# Shaping a minibinder against a bacterial DUF924 protein

A phenylalanine at the end of a helix is the landmark of this binding site on a bacterial DUF924 domain-containing protein. In the starting model, side chains from two helices of a 72-residue minibinder gathered around its ring. All structures and outcomes here were computed, so each change in binding is a prediction rather than a measurement.

Target sequence: MADSHPQARQVLDYWFTQLTPKDWFRKSDALDGQLRERFAARLEQALACELWEWRASVGGRLAEILLLDQFARNIHRDTPRAFSGDNLALALSQQAVTLGDLDCLPLAWQPFAIMPWMHSESLRIHEHAEQLFARPGLEHTLRYEHLHADIVRRFGRYPHRNAILGRESTPEEIAFLGQPGSSF

Starting binder: SEVKFVFLLNFMFFIYPEIEDDDMFDEVWDFFEKKADSLTDEEQLNMSHEEFNALLEQGRKVIEEYRKRKNQ

Predicted structure:
Amino acid sequence: MADSHPQARQVLDYWFTQLTPKDWFRKSDALDGQLRERFAARLEQALACELWEWRASVGGRLAEILLLDQFARNIHRDTPRAFSGDNLALALSQQAVTLGDLDCLPLAWQPFAIMPWMHSESLRIHEHAEQLFARPGLEHTLRYEHLHADIVRRFGRYPHRNAILGRESTPEEIAFLGQPGSSF
Amino acid sequence: SEVKFVFLLNFMFFIYPEIEDDDMFDEVWDFFEKKADSLTDEEQLNMSHEEFNALLEQGRKVIEEYRKRKNQ
């Protein structure tokens, strides 16, 4: 994404080139610390809507989405602030989809551009996410979206976020949380 | 490569919630990475739903065997 804002390119380079898929899925205090050291100031700017200049390019839009949706989860792990950028990331993802960004991204990057839809606790958003994940090469990611949509359809929210967000779990949610794979 | 990244991404989406600690993660990751390295890009891209599920179950067996060793 050579035409992206220089600071947006640093976000993309770190996530997609310096890190590997192993790093994306491994819970690591060292990685969280590196993201905090390098990008906490940029995340605060993103949360304050100060990075609008990044939105002029496909790469800049994806970089802002990554800050708000992914980096926030590393930097603010296990706190409510980890989710504070989700609505803005979703709005940016909706704009990115409308602008045709997915057709401009490498296949491996596409799930991250639409991940905010999967992270939504809105059933209406999940009802539309199926078409976005039904792209060539994302067939197995679509199955993952279906699992997420089923949780939101059943509970209206992600029960594993309840403790973090200070939300009281229902008896049905407590039973669900006792199952393997209920936290993600 | 981009193909290998997508291959690993797809399996980790399903199995990551079942992983309990860092050593288990490393064993599961190494299993899928070794499998990806044994396949061509075309084989990875064209993996059927049935083949995907069979390989995913093999990854779950890695988890099961890890648990047995940890309990010894």

That phenylalanine was target F25, not to be confused with the binder's own F25. Binder helix 1 lay across it and also reached the target's P106 to M115 and H140 to L147 stretches. Helix 2 met target P21, K22, F25 and R26, while helix 4 faced target H140 and R143. A script chose the mutations, making each mutant from the best design so far, called the parent.

1. M47I weakened the modelled interaction, and the starting design stayed the parent. This binder loop methionine had only grazed target H140, yet the isoleucine mutant could not be placed reliably on the target. So light a contact does not explain the loss.

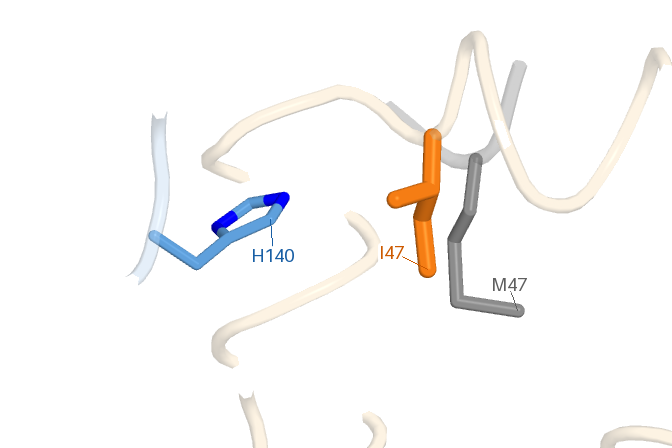
Binder mutation M47I beside target H140, with the old side chain in gray, the new one in orange and the target in blue. Here and below, any dashes link polar atoms that lie close in one sampled model; the text follows the consensus of the predictions, so the two can differ.

2. M12I was also expected to hurt binding and was dropped. M12, in binder helix 1, had rested against target F25, and the mutant had no dependable binding geometry. Isoleucine branches close to the backbone and may follow the ring less easily than flexible methionine.

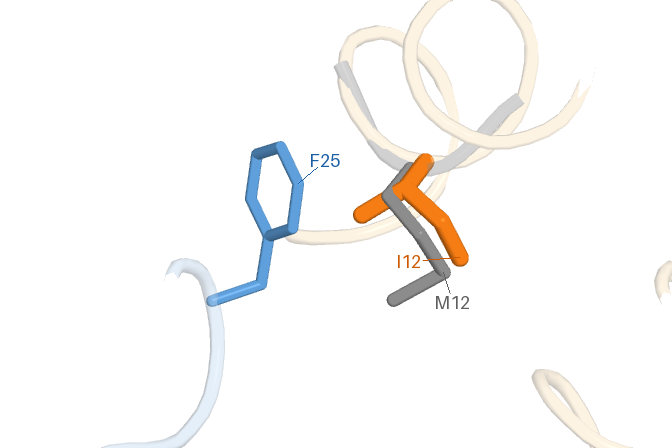
Binder mutation M12I with target F25.

3. W29Q made the modelled interaction much weaker and was not kept. The helix 2 tryptophan had covered target P21 and K22, and without it the binder's placement was uncertain. Glutamine probably cannot replace the broad face that an indole offers to a proline ring and the carbon chain of a lysine.

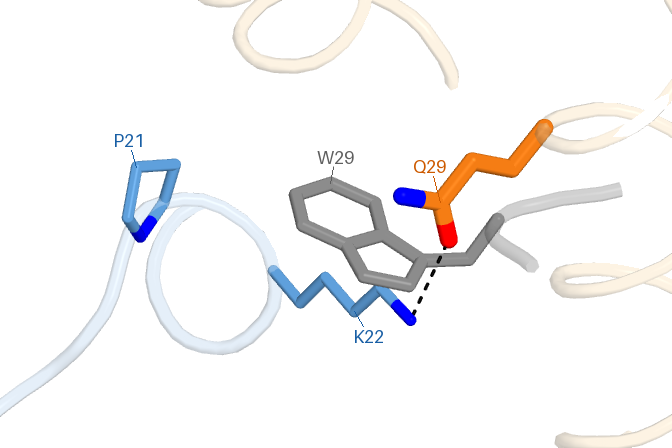
Binder mutation W29Q with target P21 and K22.

4. L9M made the modelled interaction much stronger, and this mutant became the parent. In helix 1, methionine touched the same target residues as leucine had: W24, F25 and P111. Its longer, unbranched chain may fit that hydrophobic patch more comfortably. Elsewhere, binder D22 gained a salt bridge to target R26 and the backbone of binder M47 gained a hydrogen bond to target H140, while binder P17 lost touch with target G181.

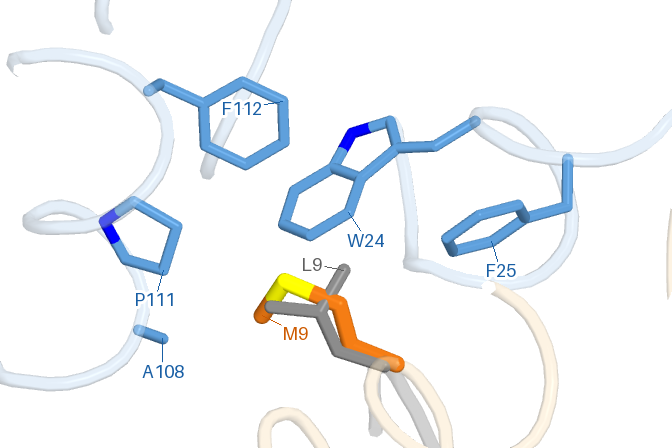
Binder mutation L9M among target W24, F25, A108, P111 and F112.

5. F13V and W29I together were expected to hurt badly, so the L9M parent stood. Binder F13, in helix 1, had nestled among target F25, M115, T141 and Y144, while binder W29 had lain over target P21 and K22. No convincing complex emerged. Both replacements were hydrophobic but smaller, which suggests that lost bulk mattered, though the pair cannot show how much each contributed.

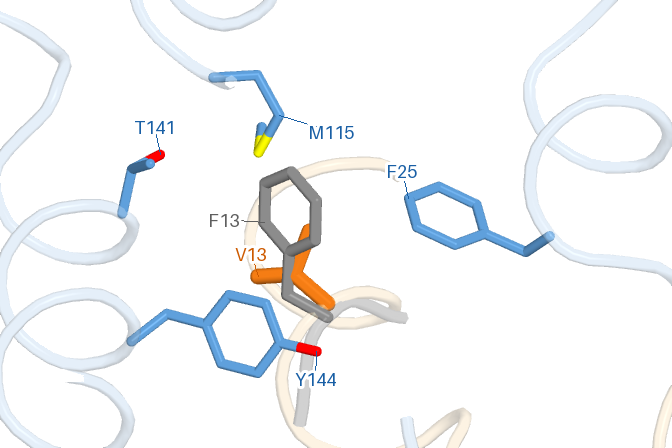
Binder mutation F13V with target F25, M115, T141 and Y144.

6. With F14L and F25Y in the binder, the modelled interaction got weaker, and neither was kept. In helix 1, F14 had reached target R143, Y144 and L147, whereas leucine reached only Y144. In helix 2, the tyrosine preserved the packing against target K22, F25 and R26 and added a hydrogen bond to the K22 backbone. Binder N10 also lost its hydrogen bond to target T141. The losses may have outweighed the new bond, but neither mutation was tried alone.

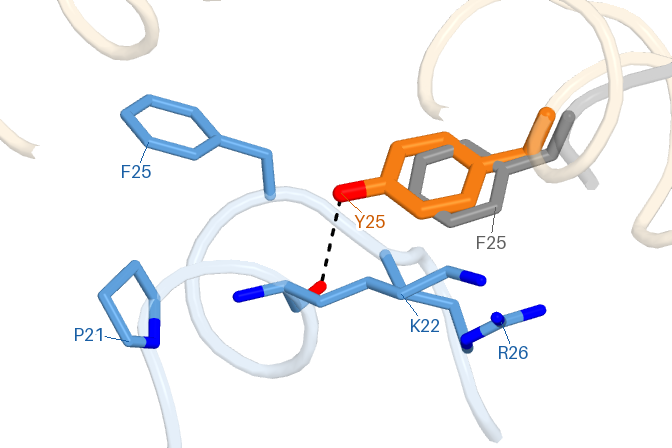
Binder mutation F25Y with target P21, K22, F25 and R26.

7. W29K with D30W sharply weakened the modelled interaction and was discarded. In helix 2, W29 had leaned on target P21 and K22, while D30 had only brushed K22. The mutant's position on the target was unresolved. A tryptophan one step along the helix points in a different direction and apparently could not stand in, and the new lysine may also have repelled target K22.

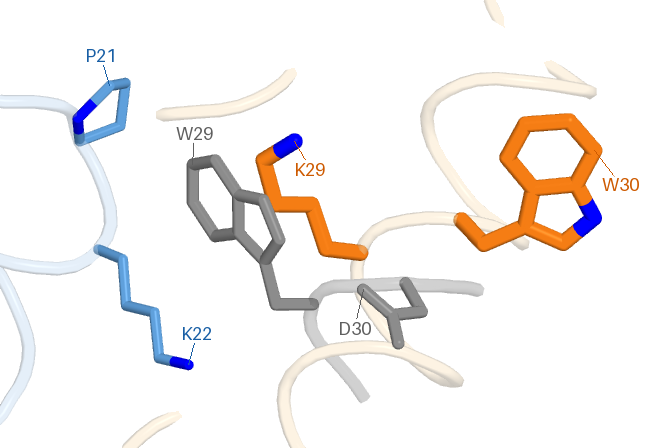
Binder mutations W29K and D30W with target P21 and K22.

8. F13I was expected to hurt a great deal, leaving the parent unchanged. The binder's ring had spanned target F25, M115, T141 and Y144, and isoleucine gave no trustworthy arrangement. This single mutation suggests that hydrophobicity alone is not enough here, and that the reach and flat shape of the ring matter.

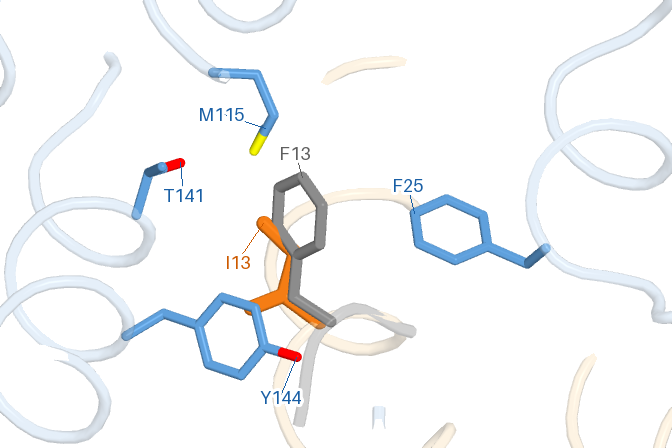
Binder mutation F13I with target F25, M115, T141 and Y144.

9. F13Y gave a weaker modelled interaction and was set aside. Tyrosine still met target F25, M115 and Y144 but no longer T141, while binder Y16 gained a hydrogen bond to the backbone of target K27. Keeping the ring probably made this less costly than isoleucine, but the hydroxyl may sit poorly in largely nonpolar surroundings.

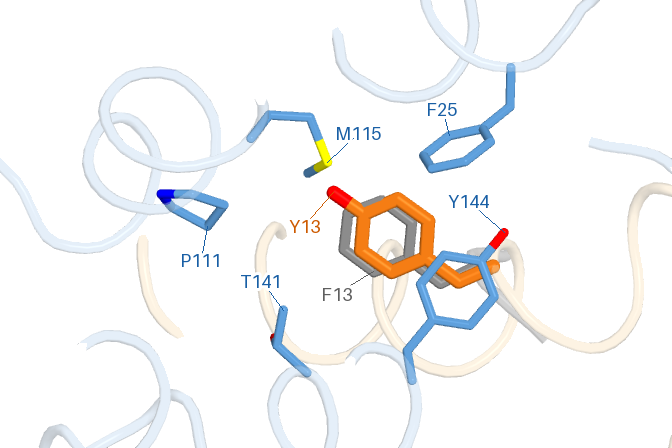
Binder mutation F13Y among target F25, P111, M115, T141 and Y144.

10. Combining E2R and F52D left the modelled interaction far weaker, so both were dropped. E2, at the start of helix 1, had lain along target P106, L107 and A108 and hydrogen bonded to the L107 backbone. F52, in helix 4, had pressed against target H140. The mutant yielded no reliable complex, and the charge reversal, the lost ring or both could have been responsible.

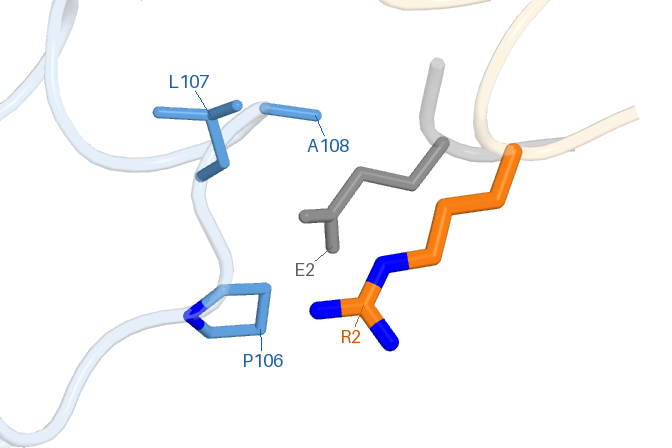
Binder mutation E2R with target P106, L107 and A108.

11. F52Q alone was expected to hurt severely and was not carried forward. With the binder's ring gone from beside target H140, the binding geometry was again in doubt. The histidine seems to favor an aromatic neighbor over a polar one, which could also account for the previous result.

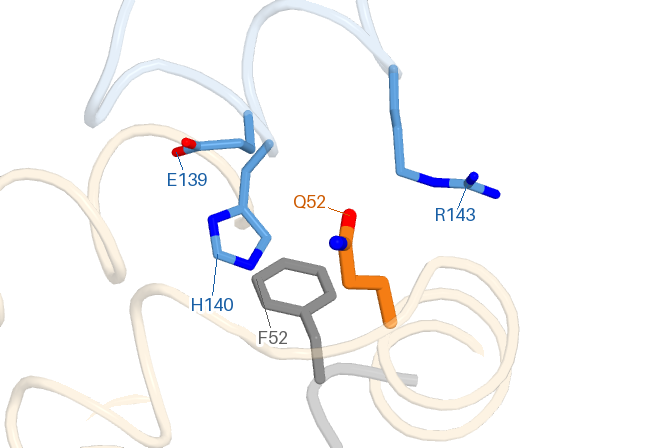
Binder mutation F52Q with target E139, H140 and R143.

12. N10T greatly weakened the modelled interaction, and the parent was retained. The helix 1 asparagine had touched target H140 and hydrogen bonded to target T141, but threonine kept only the H140 contact. The hydrogen bonds from binder M47 to target H140 and from binder N53 to target R143 also disappeared. New contacts, from the backbone of binder Q44 to target H140 and from binder L45 to target G137, did not compensate. Threonine may be too short to reach T141.

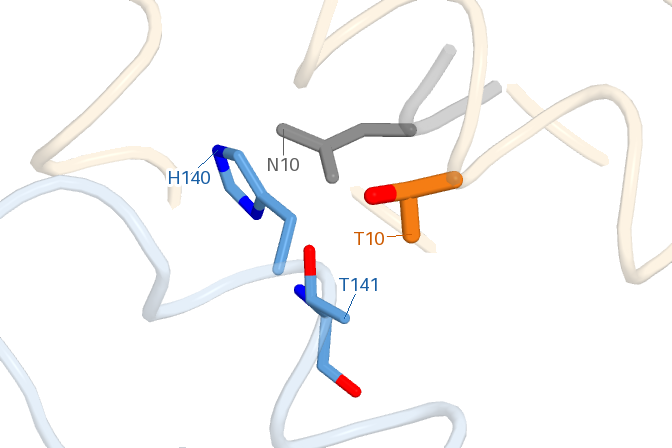
Binder mutation N10T with target H140 and T141.

13. D22Q left the modelled interaction essentially unchanged, so the parent kept its aspartate. This helix 2 residue exchanged a salt bridge with target R26 for packing and a hydrogen bond there, plus a hydrogen bond to the backbone of target K27. Binder F5 also picked up target A108. The trade appears to have been about even.

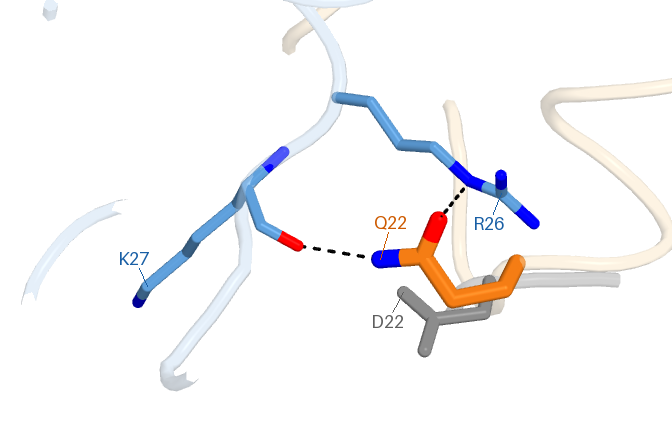
Binder mutation D22Q with target R26 and K27.

14. E2F paired with Y16F was expected to hurt heavily, and neither was adopted. In helix 1, E2 had hydrogen bonded to the backbone of target L107, and Y16 had rested on target F25 and F184. The mutant could not be positioned with confidence. A phenylalanine side chain cannot make the bond that E2 made, but the loss of the tyrosine hydroxyl may have contributed too.

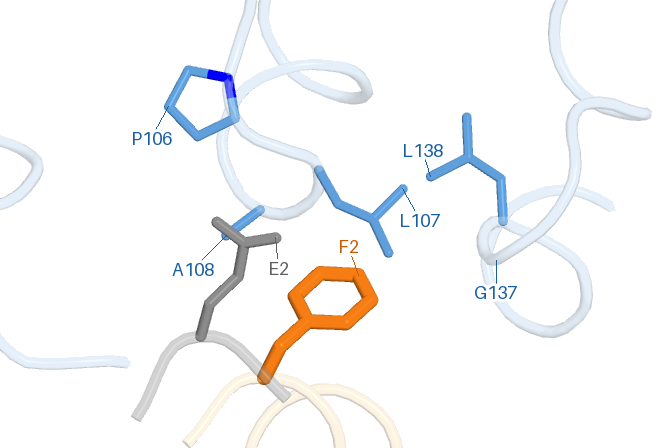
Binder mutation E2F with target P106, L107, A108, G137 and L138.

15. After H49D, the modelled interaction was weaker, and the histidine stayed. That helix 4 residue had packed against target R143, whereas aspartate only skimmed target H140 and R143. Binder P17 regained its contact with target G181. No salt bridge formed with the arginine, so the shorter side chain seems to have given up packing for little return.

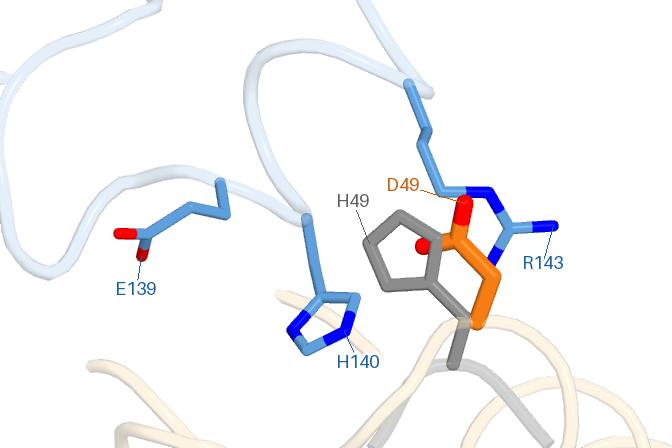
Binder mutation H49D with target E139, H140 and R143.

16. Y16N strengthened the modelled interaction by a wide margin and joined L9M in the parent. The helix 1 tyrosine had contacted target F25 and F184. Asparagine let go of F184 but stayed against F25 and hydrogen bonded to its backbone, while binder E2 stopped packing against target L107. A short amide may be well sized to reach a backbone group that the long tyrosine overshot.

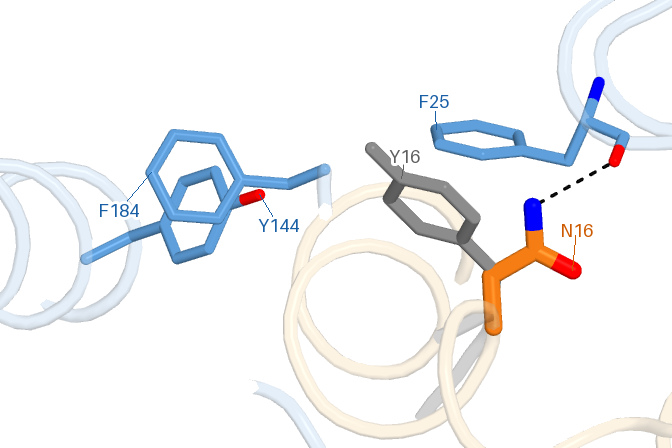
Binder mutation Y16N with target F25, Y144 and F184.

17. F14E was expected to hurt relative to the new parent and was rejected. Glutamate kept the contacts with target R143 and L147 and formed a salt bridge to R143, but lost target Y144. Binder F13 regained contact with target T141. The charge pair probably did not repay the loss of a ring that covered the whole patch, a reading consistent with the earlier mutant containing F14L.

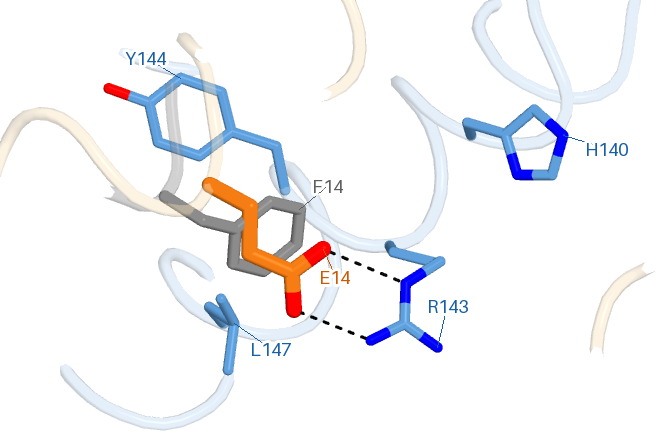
Binder mutation F14E with target H140, R143, Y144 and L147.

18. E2Q together with N53D was expected to help, and both were kept. In this parent, binder E2 had touched target P106 and hydrogen bonded to the backbone of target A108. Glutamine did the same and also bonded to the backbone of target L107. In helix 4, aspartate turned a hydrogen bond with target R143 into a salt bridge. Either change could explain the gain, since neither was tested separately.

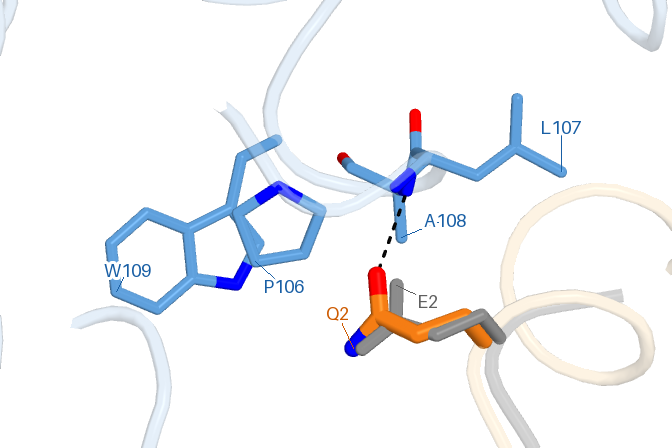
Binder mutation E2Q with target P106, L107, A108 and W109.

The best design overall carried E2Q, L9M, Y16N and N53D. Its interface was predicted with confidence, and its modelled interaction was far stronger than that of the starting binder.

Final binder: SQVKFVFLMNFMFFINPEIEDDDMFDEVWDFFEKKADSLTDEEQLNMSHEEFDALLEQGRKVIEEYRKRKNQ

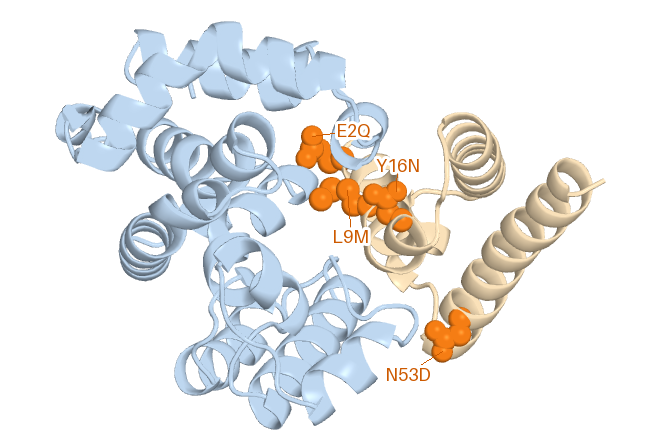
The whole final complex, with the target in pale blue, the binder in pale orange and the side chains that differ from the start as orange spheres.

For this target, the predictions favor a close hydrophobic fit around its F25. On the binder, that means flexible methionines at positions 9 and 12 and a phenylalanine at 13. They also favor aromatic cover farther out: binder F14 against target R143, Y144 and L147, binder W29 over target P21 and K22, and binder H49 and F52 beside target R143 and H140.

Among polar residues, the predictions favor asparagines at binder positions 10 and 16, bonding to target T141 and the backbone of target F25 respectively. Glutamine at 2, facing the target backbone, and aspartate at 53, facing target R143, were favored as a pair. Binder D22 and D26 complemented the basic patch at target K22 and R26, although glutamine served about as well at 22 and position 26 was never varied.

The predictions argue against isoleucine at binder positions 12, 13 and 47, threonine at 10, tyrosine at 13, and giving up the rings at 29 or 52. They also disfavor replacing the ring at 14 or 49 with an acid, even with a target arginine close by.